Designing a nanobody against Bud32

The target is the tRNA A-37 threonylcarbamoyl transferase component Bud32, from Verrucomicrobiota.

Target sequence: MRDVKDTLRSLVRIGYDGRVWKTFRGPKADERFANEVRILRHLEERGCPFVPRLLESEPDQLRIVTSNCGQRVEHLSEDRAKQIFAELEAYGVRHDDAEVRNITYRASDGRFCVIDFEFATLLDGPST

Starting nanobody, numbered sequentially along the chain: QVQLVESGGGLVQAGGSLRLSCAASGFTSSIKATYWYRQAPGKEREWVAAIISINGSTRYADSVKGRFTISRDNAKNTVYLQMNSLKPEDTAVYYCNVIAKDSSGRAQSYWGQGTQVTVSA

Modelled complex:
């Protein structure tokens, strides 16, 4: 198990099989865990091909296991990043933390992917 | 104003077919995606089918794959759900859901009022 991120808000590790383990901790960890689970399930239901698949969810430990979407990109044009987040919106999700640091490159199929949905908004709420 | 008008629901015997329509009007920006959802009494609303406008891809819930087909007529700004081989468990109110940008450029979700589909044994 290799650490990728170890902060007050989360611990992210990569297993030897390439799976990503994310533990939510710190302020509002249970809300952030629940939101990411909800968003990932929604995106999988809609067939979004450029986000992590949710493989396991462990609420007692505020931990998820996901598929690997590759490493974060260092350089991406602002226009390309905006296009990627706009594609996500067609799947009913506004990222709400739409930064290049949340874009990865998945070498297995050559796709840019979006990660990190703890602050994302689901676009299925009522209009009033 | 933005309007979504669903039609084509009704009463049909098991094994029969219906075609639902979702006619969209008043959108000032391109529609990004159109979804069909359904809700049976006492159950949560569930996703049924999707058509993503930017790439034309279609997706279906497992419970309807091979029986339902979603399609789009851009000239009429209308999305259809062709429902074949209907079963009593398909009985529900069917809702059209559209993703499009509002006047400020933010992506929003818009819902129709729903159309009732009843499948009798």
């Amino acid at each position: 198990m290799r650490d990728v991120k170890d902060t007050l808000r989360s611990l992210v590790r990569i297993g030897y099989d390439g799976r990503v383990w994310k533990t939510f901790r710190g302020p509002k960890a249970d809300e952030r865990f629940a939101n990411e689970v909800r968003i990932l399930r929604h995106l999988e239901e809609r067939g979004c091909p450029f986000v992590p698949r949710l493989l396991e969810s462990e609420p007692d430990q505020l931990r998820i296991v996901t598929s690997n979407c590759g490493q974060r990109v260092e350089h991406l044009s602002e226009d390309r990043a905006k296009q990627i987040f706009a594609e996500l919106e067609a799947y009913g999700v506004r990222h709400d933390d739409a930064e290049v640091r949340n874009i990865t490159y998945r070498a297995s199929d050559g796709r840019f992917c979006v990660i990190d949905f703890e602050f994302a908004t689901l676009l299925d709420g009522p209009s009033t | 104003q933005v309007q979504l008008v669903e039609s084509g629901g009704g009463l049909v015997q098991a094994g029969g077919s219906l075609r639902l329509s979702c006619a969209a009007s008043g959108f000032t920006s391109s529609i990004k995606a159109t979804y069909w959802y359904r809700q049976a009494p006492g159950k949560e609303r569930e996703w049924v089918a999707a058509i993503i406008s930017i790439n034309g891809s279609t997706r279906y819930a497992d419970s309807v794959k091979g029986r339902f087909t979603i399609s789009r007529d851009n000239a009429k700004n209308t999305v259809y759900l062709q429902m074949n081989s209907l079963k009593p468990e398909d009985t529900a109110v069917y809702y059209c859901n559209v993703i499009a940008k509002d006047s400020s450029g933010r992506a929003q979700s818009y819902w129709g009022q729903g159309t009732q589909v009843t499948v009798s044994a």

All structures and binding effects described here are computer predictions, not measurements.

Round 1. The binder's Arg106, in CDR3, is swapped to Lys, and predicted binding stays about level, so the starting design remains the incumbent, the best so far. Either side chain rests against the target's Arg94, placing two positive charges close together. The swap preserves both the packing and the presumed repulsion.

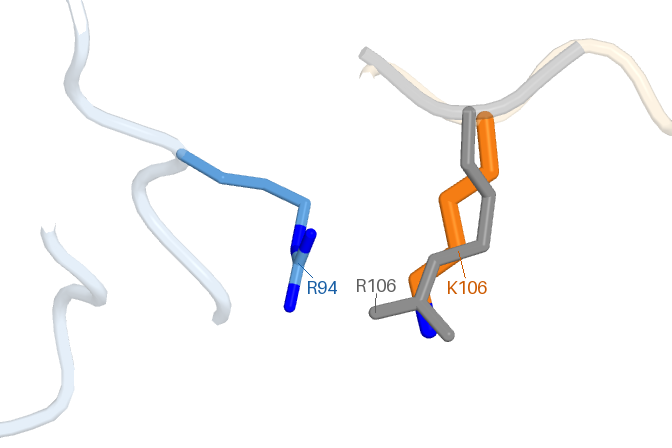
Arg106 to Lys beside the target's Arg94, with the old side chain in gray, the new one in orange and target residues in blue. Throughout, dashed lines are the polar contacts of just the one model drawn; only those that persist from model to model count as bonds in the text.

Round 2. With Ala33 to Phe in CDR1 and Arg59 to Thr in CDR2, the design scores far below the incumbent. Ala33 lies against the target's Ala90 and Arg59 against its Gly47, but the variant has no reliable placement. A ring may crowd the first site, or threonine may fall short of the second; the two effects cannot be separated.

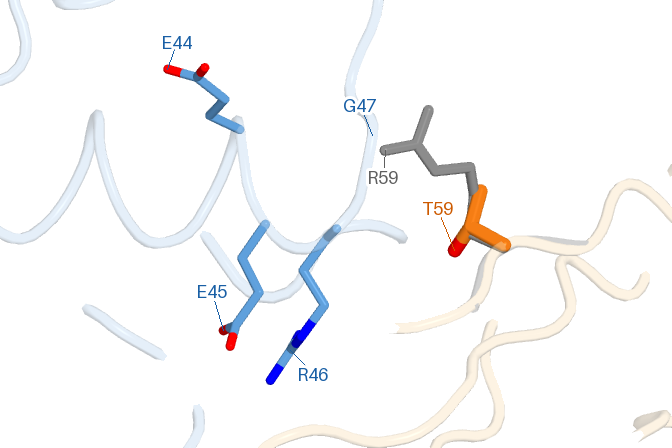
Arg59 to Thr, overlaid on the earlier pose, near target residues Glu44 to Gly47.

Round 3. Two CDR3 swaps, Ala107 to Ser and Ser109 to Lys, make computed binding go down. In the incumbent, Ala107 touches the target's Glu89 and hydrogen bonds through its own backbone to Arg94, while Ser109 sits against the target's Leu123 and bonds to its backbone. The variant's position is uncertain, and either swap could be disturbing this close fit.

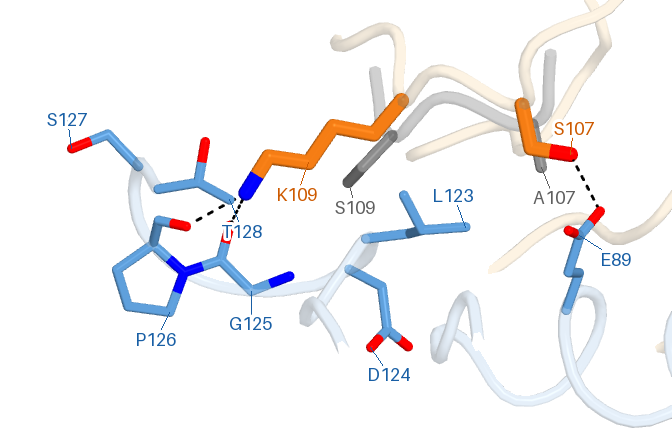
Ala107 to Ser and Ser109 to Lys, with the target's Glu89 and Leu123 to Thr128.

Round 4. Tyr35 to Phe, in CDR1, causes a steep fall in predicted affinity. The tyrosine leans on the target's Arg46 and hydrogen bonds to the backbone of Ala90. Phenylalanine lacks only the hydroxyl, yet the model can no longer dock the binder with confidence. This suggests that the position needs a polar group able to reach the target.

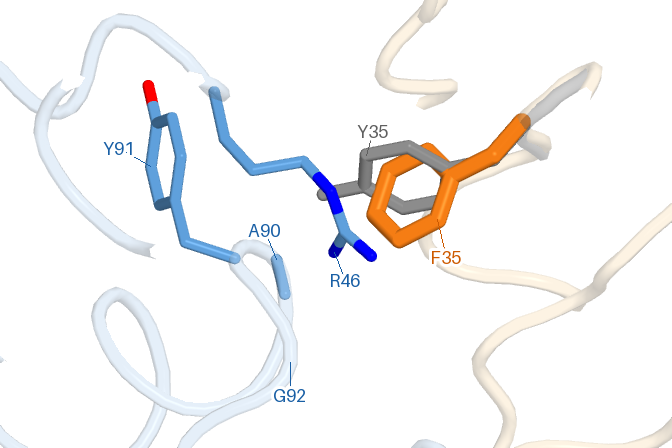
Tyr35 to Phe, overlaid on the earlier pose, with the target's Arg46, Ala90, Tyr91 and Gly92.

Round 5. Ala33 to Lys, made alone, is predicted to bind worse. A compact methyl contact with the target's Ala90 gives way to a long, charged side chain, and no dependable pose emerges. Taken with the phenylalanine of round 2, this hints that position 33 has little spare room.

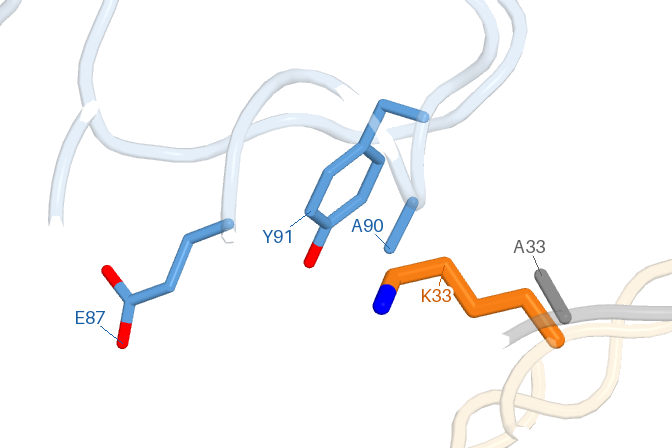
Ala33 to Lys, superimposed on the earlier pose, near the target's Glu87, Ala90 and Tyr91.

Round 6. Tyr35 to Ser comes together with Arg59 to Phe, and the modelled interface deteriorates. Serine has a hydroxyl but is probably too short to reach the target's Ala90 backbone as tyrosine does. Phenylalanine puts a rigid, uncharged ring where arginine meets the target's Gly47. The pose is again doubtful, and neither swap can be singled out.

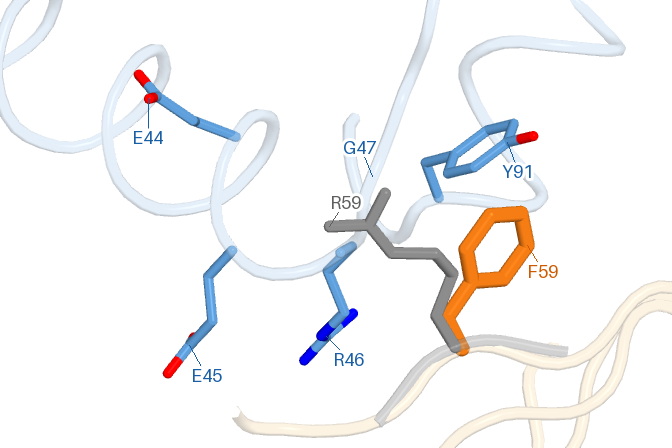
Arg59 to Phe, overlaid on the earlier pose, with the target's Glu44 to Gly47 and Tyr91.

Round 7. Tyr35 to Arg sends predicted affinity sharply up, and the variant becomes the incumbent. Where tyrosine contacted the target's Arg46 and Ala90, arginine hydrogen bonds to the backbone of Leu123 and forms a salt bridge with Asp124. Elsewhere, the binder's Arg59 gains hydrogen bonds to the target backbone at Arg46 and Gly47, and its Trp111 gains one at Gly125. Arginine probably suits this site because it combines reach, several hydrogen bond donors and a charge complementary to Asp124.

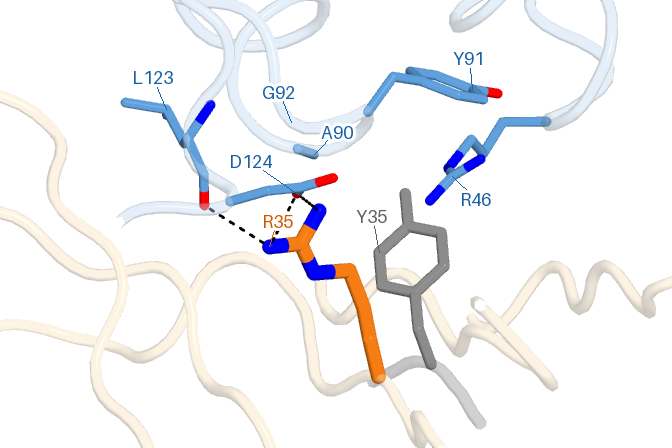
Tyr35 to Arg, with the target's Arg46, Ala90, Leu123 and Asp124.

Round 8. Ala107 to Asp scores far below the new incumbent. Alanine's methyl group sits against the target's Glu89, so the swap would bring a larger, negative group up to another carboxylate. Crowding and repulsion are both plausible, though the model gives no trustworthy pose in which to check them.

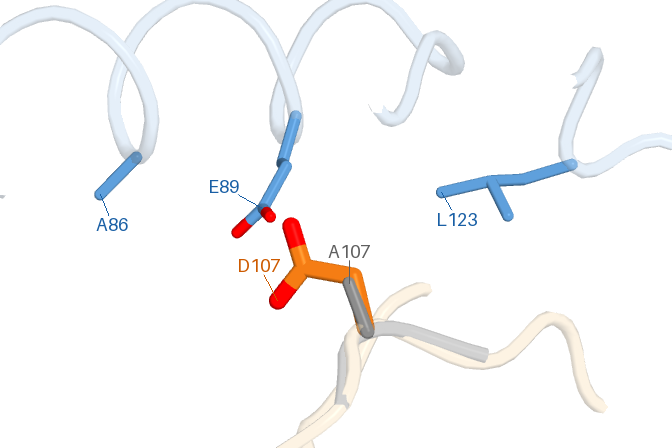
Ala107 to Asp, overlaid on the earlier pose, near the target's Ala86, Glu89 and Leu123.

Round 9. With Ile54 to Tyr in CDR2, the modelled interface improves, and the swap is carried forward. Isoleucine makes no consistent contact, whereas tyrosine lies across Glu87, Ala90 and Tyr91 on a target helix. The broad ring apparently covers surface that the smaller side chain leaves unused. The gain comes even though the binder's Trp111 loses its hydrogen bond to the target's Gly125.

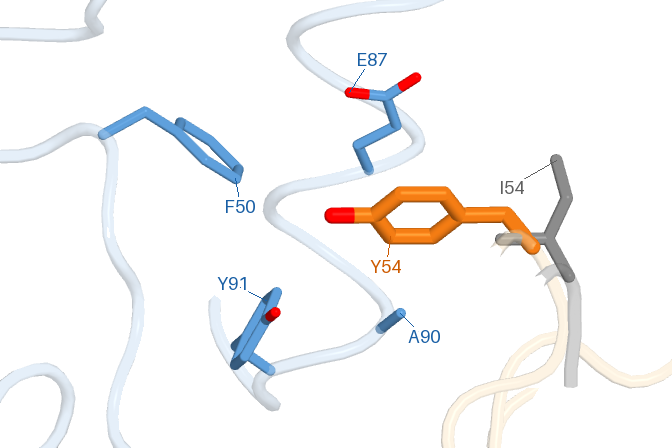
Ile54 to Tyr, with the target's Phe50, Glu87, Ala90 and Tyr91.

Round 10. Tyr54 to Phe and Arg59 to Tyr together make computed binding go down steeply. Phe54 keeps the same three packing partners. Tyr59 still touches the target's Arg46 and Gly47 and still hydrogen bonds to Tyr91, but it lacks arginine's bonds to the backbone of Arg46 and Gly47. The binder's Ile99 also leaves the target's Leu123, while its Trp111 settles against Gly125. The lost backbone bonds are a likely cause, although the paired swaps leave this unproven.

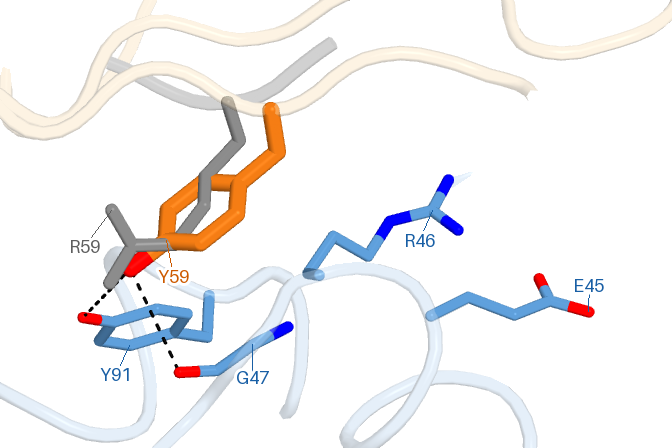
Arg59 to Tyr, with the target's Glu45, Arg46, Gly47 and Tyr91.

Round 11. Tyr54 to Gly is predicted to bind worse than the incumbent. With no side chain, the position loses its hold on the target's Glu87, Ala90 and Tyr91. This supports the reading of round 9, that a large ring earns its place by covering the helix.

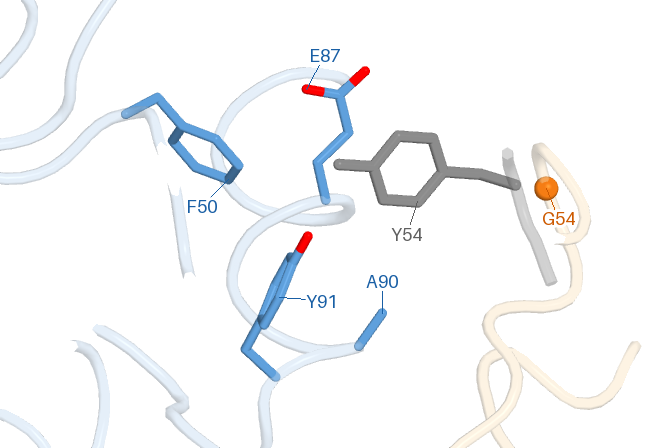
Tyr54 to Gly, with the target's Phe50, Glu87, Ala90 and Tyr91.

Round 12. After Ala107 to Glu, predicted affinity falls a long way. The binder adopts a different pose, in which Glu107 forms a salt bridge with the target's Arg63 in place of alanine's contacts with Glu89 and Arg94. As with aspartate, the original site seems unable to accept a larger, acidic side chain. A new salt bridge need not make up for the arrangement it replaces.

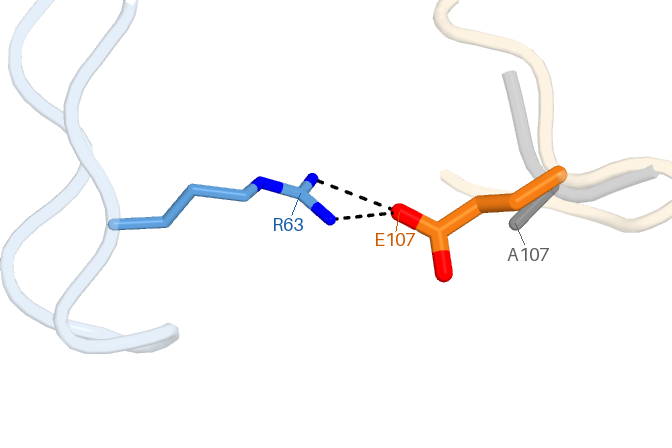
Ala107 to Glu near the target's Arg63, with the old binder superimposed on the new pose.

Round 13. Lys32 to Leu in CDR1, paired with Gln108 to Arg in CDR3, scores above the incumbent, and both swaps are kept. Lys32 touches the target's Glu89 and Ala90 and forms a salt bridge with Glu89. Leucine keeps only the nonpolar contact with Ala90, but the binder's Lys101 takes over the salt bridge. Position 108 stays peripheral: glutamine grazes the target's Arg94 and Leu123, and arginine only Leu123. The new division of labor around Glu89 may explain the gain, but neither swap is tested alone.

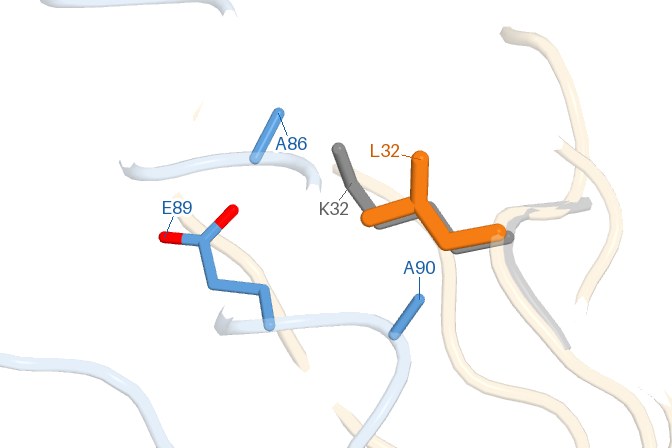
Lys32 to Leu, with the target's Ala86, Glu89 and Ala90.

Round 14. Arg106 to Lys is tried on this incumbent, and computed binding is essentially unchanged, so arginine stays. As in round 1, both side chains lie against the target's Arg94 with like charges close together. The two rounds say nothing about how a neutral or acidic residue would fare.

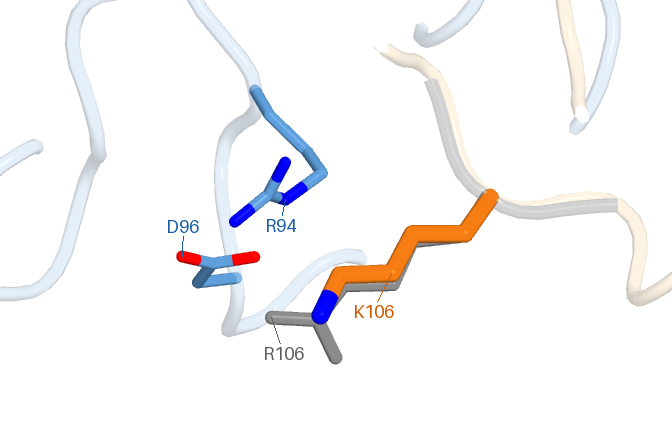
Arg106 to Lys, with the target's Arg94 and Asp96.

Round 15. With Ile52 to Asn in CDR2 and Ser109 to Gly in CDR3, the modelled interface deteriorates badly. Isoleucine packs against the target's Ala90 and Tyr91, while the polar asparagine touches only Ala90. Glycine loses serine's hydrogen bond to the target's Leu123 and hardly meets that residue. The binder's Arg35 also loses its bond to Leu123, Tyr54 its packing with Tyr91, and Arg59 its bond to Tyr91. Two parts of the interface appear to loosen at once, and each swap's share is unknown.

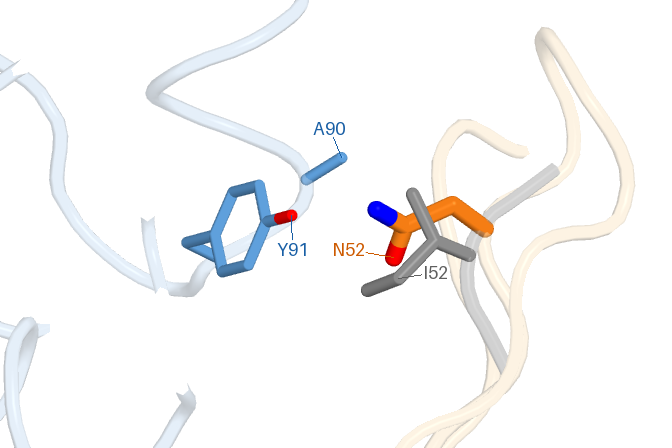
Ile52 to Asn, with the target's Ala90 and Tyr91.

Round 16. Ile99 to Thr, in CDR3, is predicted to bind much worse. Isoleucine touches both Glu89 and Leu123 of the target, spanning a helix and a loop. Threonine is similarly branched but smaller and more polar, and the binder's placement becomes uncertain. Nonpolar bulk seems to matter here.

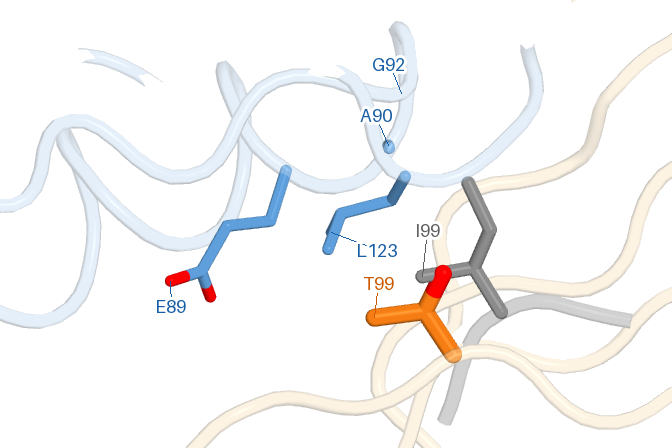
Ile99 to Thr, with the target's Glu89, Ala90, Gly92 and Leu123.

Round 17. Arg35 to Lys, combined with Ala107 to Arg, scores far below the incumbent. Lysine keeps the charge but may not manage both of arginine's links, to the target's Leu123 backbone and Asp124. Arginine at 107 could complement the target's Glu89, but it is bulky and would sit near Arg94. No reliable pose results, and either swap may be responsible.

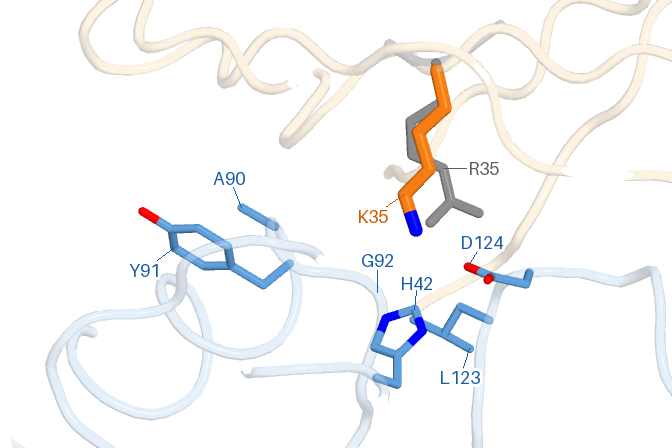
Arg35 to Lys, overlaid on the earlier pose, with target residues including Ala90, Leu123 and Asp124.

The best design overall is the incumbent from round 13, carrying Lys32 to Leu, Tyr35 to Arg, Ile54 to Tyr and Gln108 to Arg. It is predicted to bind far better than the starting nanobody, and its interface is modelled with confidence.

Final sequence: QVQLVESGGGLVQAGGSLRLSCAASGFTSSILATRWYRQAPGKEREWVAAIISYNGSTRYADSVKGRFTISRDNAKNTVYLQMNSLKPEDTAVYYCNVIAKDSSGRARSYWGQGTQVTVSA

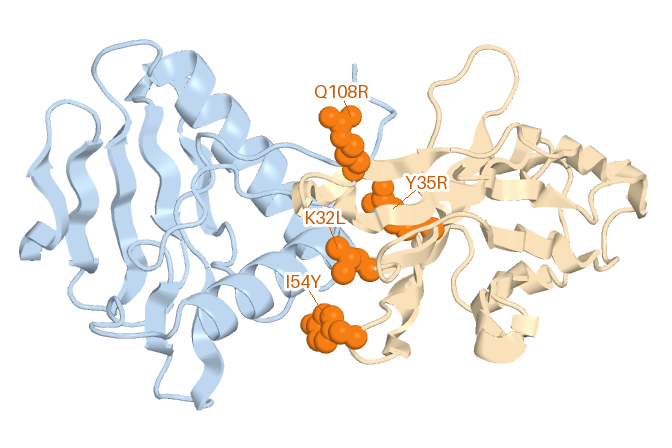
The whole final complex, with the target in pale blue, the binder in pale orange and the side chains that differ from the start as orange spheres.

On this target, the predictions favor long hydrogen bond donors facing the loops and nonpolar or aromatic side chains facing the helix around Ala90. The clearest preference is arginine at binder position 35, reaching the target's Leu123 backbone and Asp124. Arginine at 59 bonds to the target's Arg46, Gly47 and Tyr91, and serine at 109 to its Leu123, although both are only ever replaced in paired swaps. Against the helix, the favored binder has tyrosine at 54 and isoleucine at 52 and 99, with Leu32 on the target's Ala90 and Lys101 pairing with its Glu89. Binder positions 33 and 107 appear to need a side chain as small as alanine, while 106 takes arginine or lysine about equally.

The predictions argue against acidic residues at binder position 107, lysine at 33, phenylalanine at 35, glycine at 54 and threonine at 99. They also counsel caution with any swap that gives up hydrogen bonds to the target's backbone.